Researcher: What surface does this nanobody cover?

Modeller: A mostly helical patch, mixing hydrophobic and charged side chains, on a Pseudomonadaceae antitoxin Xre/MbcA/ParS-like toxin-binding domain-containing protein. None of these binders has been made or tested; structures and outcomes alike are predictions.

Researcher: The target is: MVRSASEIELIKAATDLFVGDEQRTAEWLNMPAKALNGRRPINMTNSDAELRLALDLIGRLQHGIFT

The starting nanobody is: EVQLVESGGGLVQAGGSLRLSCAASGFTFSISVMGWYRQAPGKQRVVVASILNPRLIHYSNSVKGRFTISRDNAKNTVYLQMNSLKPEDTAVYYCAKIDDGGDISLTSGVDYWGQGTQVTVSS

Backbone model:
Amino acid sequence: MVRSASEIELIKAATDLFVGDEQRTAEWLNMPAKALNGRRPINMTNSDAELRLALDLIGRLQHGIFT
Amino acid sequence: EVQLVESGGGLVQAGGSLRLSCAASGFTFSISVMGWYRQAPGKQRVVVASILNPRLIHYSNSVKGRFTISRDNAKNTVYLQMNSLKPEDTAVYYCAKIDDGGDISLTSGVDYWGQGTQVTVSS
Repeated sequence: MVRSASEIELIKAATDLFVGDEQRTAEWLNMPAKALNGRRPINMTNSDAELRLALDLIGRLQHGIFT
Repeated sequence: EVQLVESGGGLVQAGGSLRLSCAASGFTFSISVMGWYRQAPGKQRVVVASILNPRLIHYSNSVKGRFTISRDNAKNTVYLQMNSLKPEDTAVYYCAKIDDGGDISLTSGVDYWGQGTQVTVSS
């Protein structure tokens, strides 16, 4: 399966969030998130706007700023 | 059913130590942001520490260097080691599961609270 550039970017960012823990990264990517209106992060790659929302969530988690 | 159950609170002399534990169930613990908050009498409930993983830990300025948050994902438990305790640390301490999109500095960013455990530091 060929991953899009957006999917690759998202997976890389989530992997960094969990410090290379592939199991937790996969669990997080597939868990519906309230911050994403119940969408799974891995499904947030259909537009630049969706990708930005998922990447922004990751950034907030990494920096401890959740607003 | 989400449950957060704190233990380890009590009375301790200034300069002493306590270790709080919070047993969690009913959600995917290993990918959740967990935190400790405290509420002193007549004050707002405020963040003490939060953790997603060992590289993503936050402490309030008032506890840095004295408190250590940790987690054991195999036991679904988050801990707060409190050293060099001061009378100003006297409060009810609450375990919290924090929403991924929530602001840890605001109580509105918390999905679920524990019942709280009293910590009293005597001078």

Where do they meet?

Modeller: Numbering each chain sequentially, CDR1's Ile31 nestles among target Phe18, Arg24, Glu27, Trp28 and Met31. CDR2's Leu52 rests against target Leu17 and Phe18. CDR3's Asp100 hydrogen-bonds to target Trp28 and touches Leu61.

Researcher: Would D111E be preferred over the starting nanobody?

Modeller: No, neither is predicted to bind better, so Asp111 stays. Both acids form a salt bridge from CDR3 to target Lys34, which apparently tolerates either length.

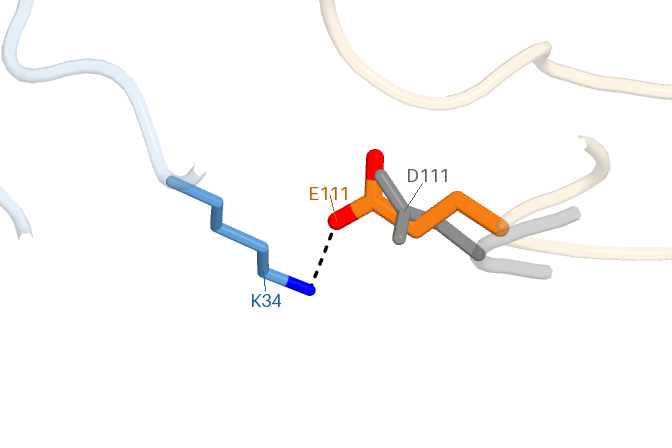
D111E beside target Lys34, with the old side chain gray, the new one orange and target residues blue. Dashes in these pictures mark polar contacts in a single prediction; only those that persist from model to model count as bonds in the text.

Researcher: How would G101A change engagement?

Modeller: Predicted engagement is about the same, so Gly101 stays. This CDR3 glycine grazes target Ala35, Leu57 and Arg60, whereas alanine leans on Lys34 and Ala35. Binder Asp100 trades target Trp28 and Leu61 for Ala33 and the Lys34 backbone, so gains and losses may cancel.

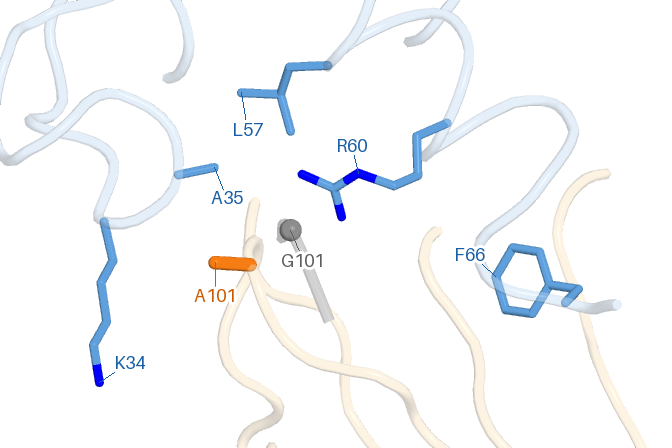
G101A with target Lys34, Ala35, Leu57 and Arg60.

Researcher: Should I prioritize N53T when choosing binders to make?

Modeller: Yes, predicted binding rises, making this the current lead. In CDR2, asparagine hydrogen-bonds to the backbone of target Leu17, while threonine only brushes Leu17, Phe18 and Arg24. Losing a bond doesn't explain the gain, though a less polar residue may suit this partly hydrophobic spot.

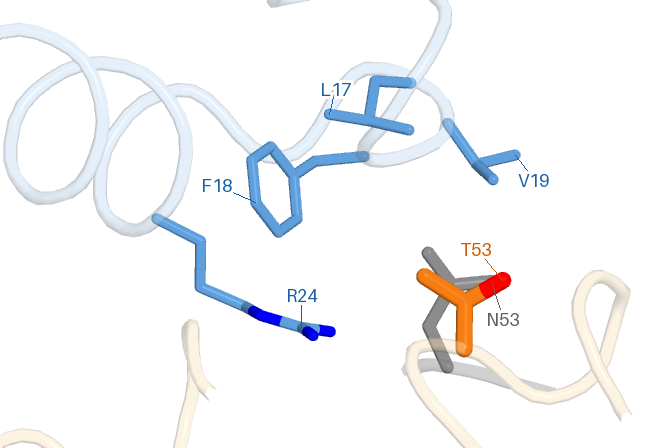
N53T with target Leu17, Phe18, Val19 and Arg24.

Researcher: Would S105G be preferred over the current lead?

Modeller: No, the lead is predicted to bind better. Neither residue keeps contact with the target. Glycine may loosen CDR3, whose contacts rearrange, but the cause is unclear.

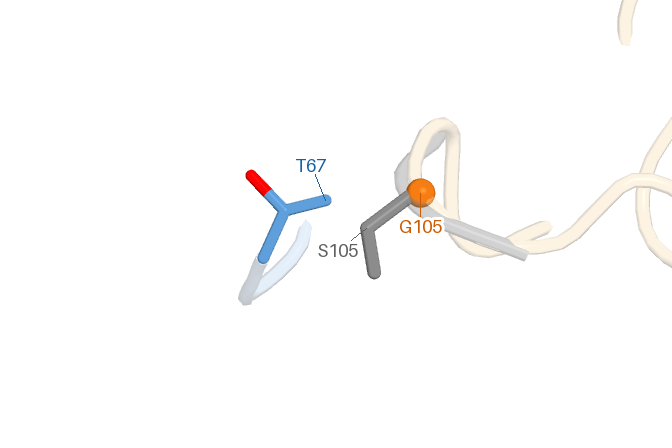
S105G with target Thr67.

Researcher: How would S30L affect engagement?

Modeller: It greatly weakens predicted engagement. CDR1's Ser30 lies against target Arg24, hydrogen-bonds to it through the backbone, and also bonds to Glu27. The variant has no reliable pose, so I can only infer that leucine is too bulky for this charged edge.

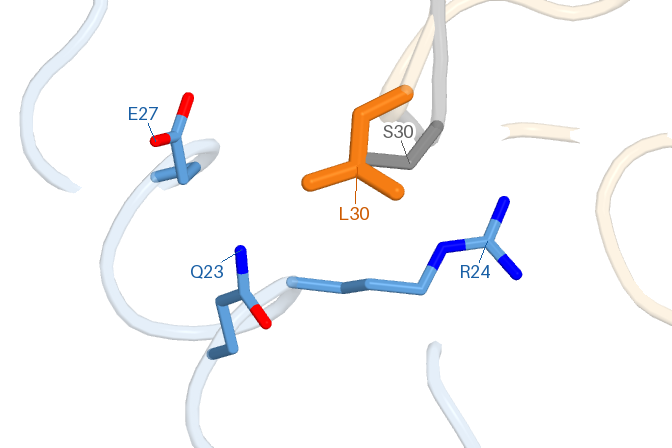
S30L with target Gln23, Arg24 and Glu27.

Researcher: Should I prioritize I31L/D103T?

Modeller: No, expected binding falls. In the lead, Ile31 fills its site around target Phe18 and Trp28, and CDR3's Asp103 touches target Phe66. The variant cannot be placed with confidence. Leucine's different branching might fit poorly, but either mutation could be responsible.

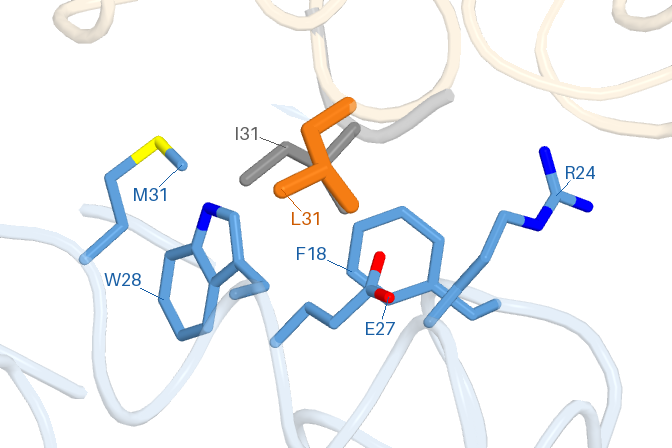
I31L with target Phe18, Arg24, Glu27, Trp28 and Met31.

Researcher: Would I104S/L106R be preferred over the lead?

Modeller: Yes, it is predicted to bind better, and both mutations join N53T in the current lead. Neither CDR3 position steadily touches the target, before or after. Replacing hydrophobic side chains with polar ones may favor a different loop shape. Binder Asp100 leaves target Trp28 and Leu61 for Ala33 and Lys34, but a similar switch accompanies G101A without benefit, so that alone is no explanation.

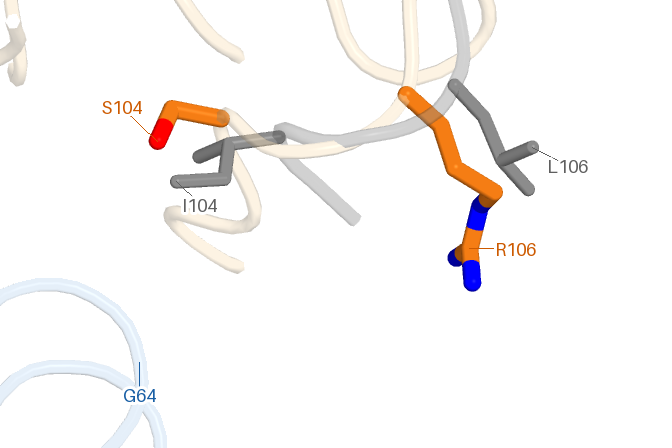
I104S/L106R with target Gly64.

Researcher: What would T28A/S30T do to engagement?

Modeller: It leaves modelled engagement about unchanged, and the lead stands. CDR1 position 28 only skims target Glu27 and Met31 either way. Thr30 keeps serine's hydroxyl and its contacts with target Arg24 and Glu27, which probably explains the tie.

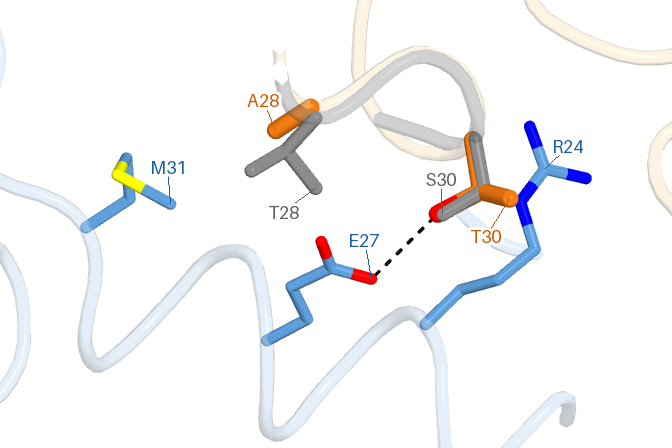
T28A/S30T with target Arg24, Glu27 and Met31.

Researcher: Does I31T/H58Y deserve priority?

Modeller: No, predicted binding falls sharply. Thr31 retains target Phe18, Arg24 and Trp28 but loses Glu27 and Met31. CDR2's Tyr58 reaches target Ile65 and Phe66, where histidine has no stable contact. A smaller, polar residue underfilling the Ile31 site is a plausible cause, though the two mutations aren't separated.

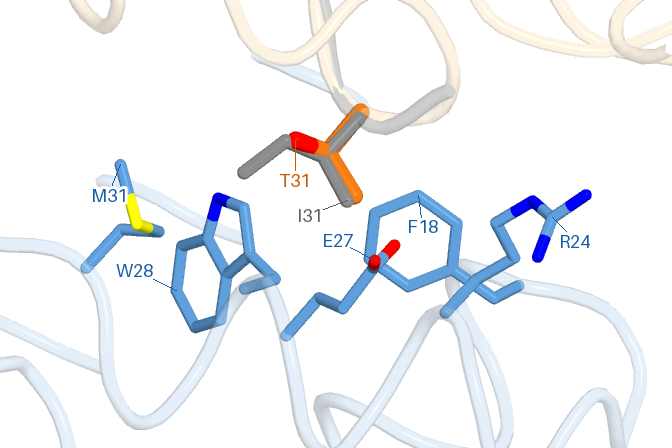
I31T with target Phe18, Arg24, Glu27, Trp28 and Met31.

Researcher: Would you choose S30G over the lead?

Modeller: Yes, it is predicted to bind better and becomes the current lead. Glycine gives up the hydrogen bonds to target Arg24 and Glu27, and merely grazes Phe18 and Arg24. Those bonds are evidently dispensable, and the contacts don't account for the gain. With threonine tolerated and leucine strongly disfavored, space or backbone freedom may matter more here.

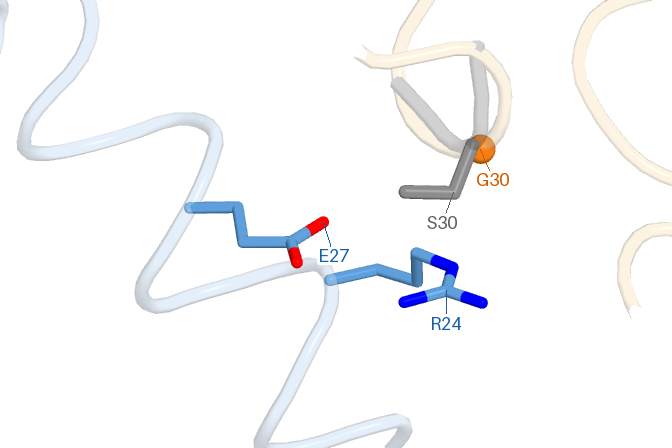
S30G with target Arg24 and Glu27.

Researcher: How would D100E change engagement?

Modeller: It weakens computed engagement severely. Asp100 sits against target Ala33 and Lys34 and hydrogen-bonds to the backbone of Lys34 and Ala35. Glutamate loses those bonds, with only glancing contact at target Lys34, Leu57 and Leu61. The charge is the same, so the extra methylene probably spoils the geometry against this loop.

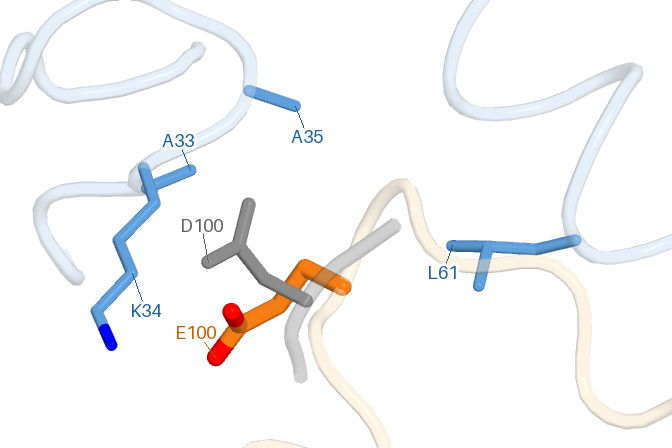
D100E with target Ala33, Lys34, Ala35 and Leu61.

Researcher: Should I put T28Y/I31H high on my list?

Modeller: No, predicted binding drops steeply. In the lead, Thr28 touches target Met31, and Ile31 occupies its usual site. No dependable pose emerges for the variant. Histidine's polar ring may suit that largely hydrophobic site poorly, but the bulky tyrosine could also contribute.

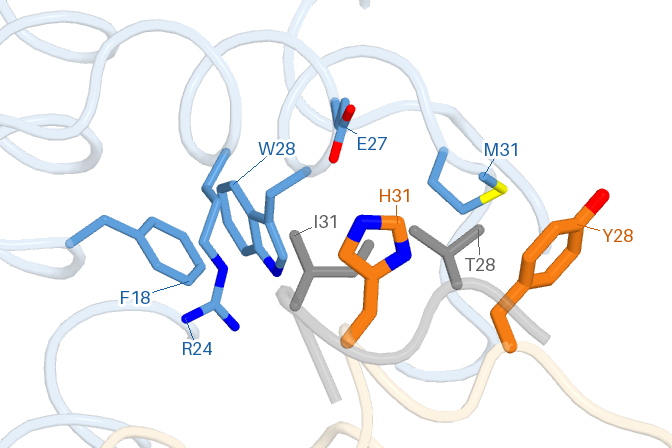
T28Y/I31H with target Phe18, Arg24, Glu27, Trp28 and Met31.

Researcher: Would D103N be preferred over the lead?

Modeller: No, their predicted binding is similar, so Asp103 stays. In this lead it has no lasting target contact. Asparagine brushes target Ile65 and Thr67, and binder Ser104 gains a hydrogen bond to the backbone of target Ile65. The charge at 103 seems to matter little.

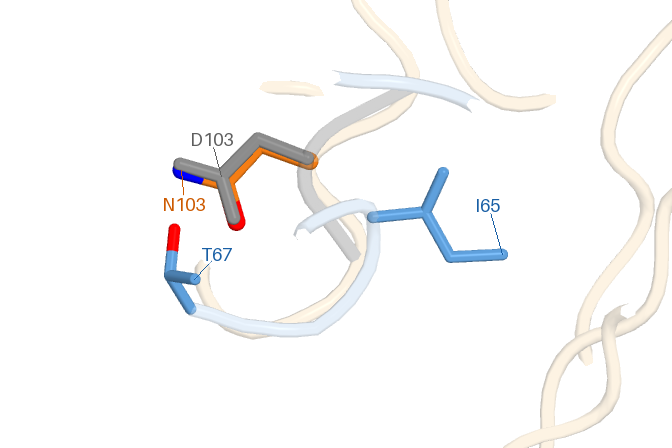
D103N with target Ile65 and Thr67.

Researcher: How would G101A change engagement in this lead?

Modeller: Here it weakens predicted engagement. Glycine lightly touches target Leu57, Arg60 and Leu61, while alanine again settles against Lys34 and Ala35. The salt bridge to target Lys34 passes from binder Asp111 to Asp99. A mutation that is neutral in the starting nanobody now has a cost, perhaps because CDR3 already sits against that target loop.

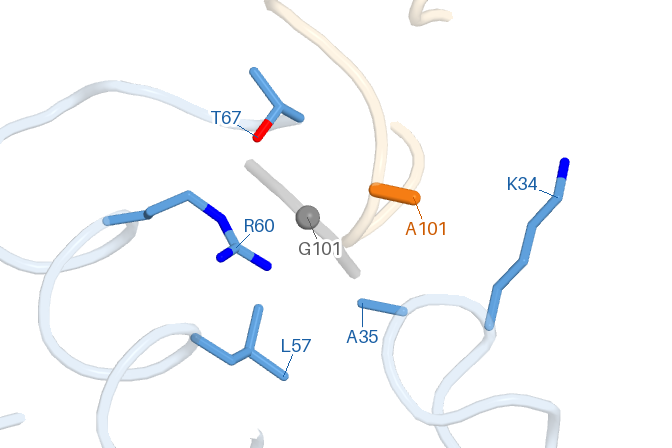
G101A with target Lys34, Ala35, Leu57 and Arg60.

Researcher: Should I prioritize G101V?

Modeller: No, expected binding falls a long way. Valine also swaps glycine's light helix contacts for target Lys34 and Ala35, and binder Asp100 adds packing against target Ala35. Despite that added contact, a branched side chain may crowd the site or restrict a backbone shape that glycine allows.

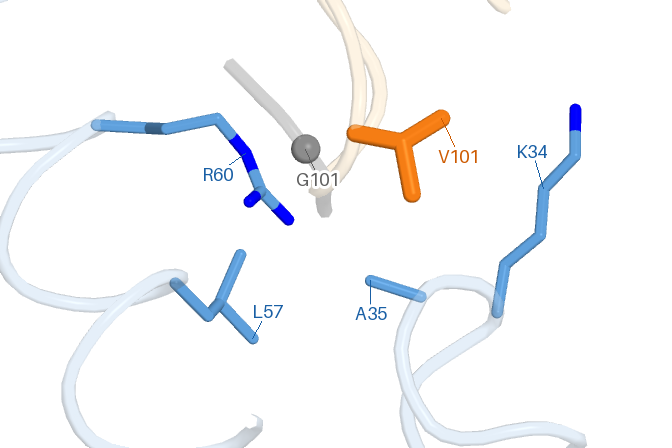
G101V with target Lys34, Ala35, Leu57 and Arg60.

Researcher: Would S50Y/G101F be preferred over the lead?

Modeller: No, the lead is predicted to bind far better. CDR2's Ser50 grazes target Ile65, whereas tyrosine meets Gly64. Phe101 presses against target Leu61, Gly64 and Ile65. The pose shifts, and binder Asp100 loses its hold on target Ala33 and Lys34. The rings may displace the nanobody, though neither can be blamed alone.

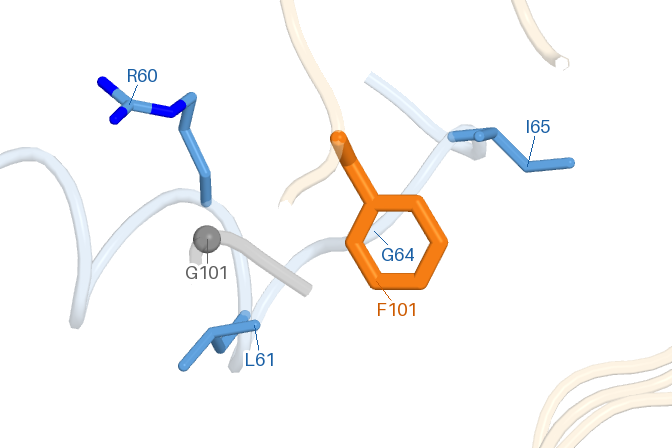
G101F with target Arg60, Leu61, Gly64 and Ile65, the old binder overlaid on the new pose.

Researcher: Which design is best overall?

Modeller: The S30G/N53T/I104S/L106R variant, predicted to bind far better than the start, with moderate confidence in its interface. Its sequence is: EVQLVESGGGLVQAGGSLRLSCAASGFTFGISVMGWYRQAPGKQRVVVASILTPRLIHYSNSVKGRFTISRDNAKNTVYLQMNSLKPEDTAVYYCAKIDDGGDSSRTSGVDYWGQGTQVTVSS

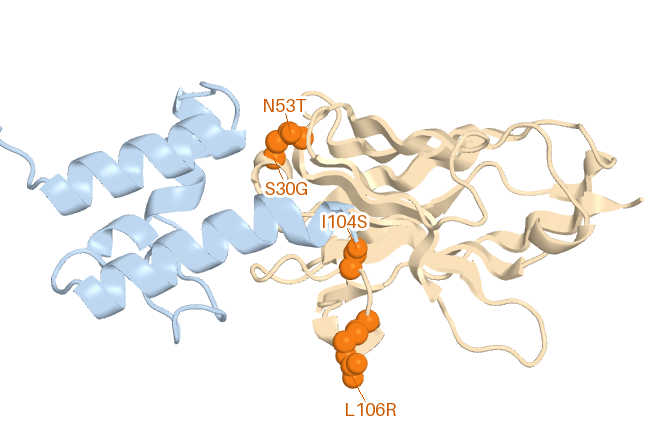
The whole final complex, target pale blue and binder pale orange, with side chains that differ from the start as orange spheres.

Researcher: What does this target want from a binder?

Modeller: The predictions favor hydrophobic packing around target Phe18, supplied by binder Ile31 and Leu52. Every variant replacing Ile31 fares worse, although each carries a second mutation. At the target's Ala33 to Ala35 loop, they favor a short acid, binder Asp100, bonding to the backbone, with glycine beside it at 101. Either acid at binder position 111 can pair with target Lys34. In the final model, binder Val33, Leu56 and His58 cover the region around target Ile65 and Phe66, though no variant isolates their roles.

Elsewhere on the binder, the predictions favor glycine at 30, threonine at 53, and Ser104 with Arg106 as a pair. They argue against leucine at 30, a longer acid at 100, added bulk at 101 and glycine at 105, and against assuming that a design with more contacts is the better one.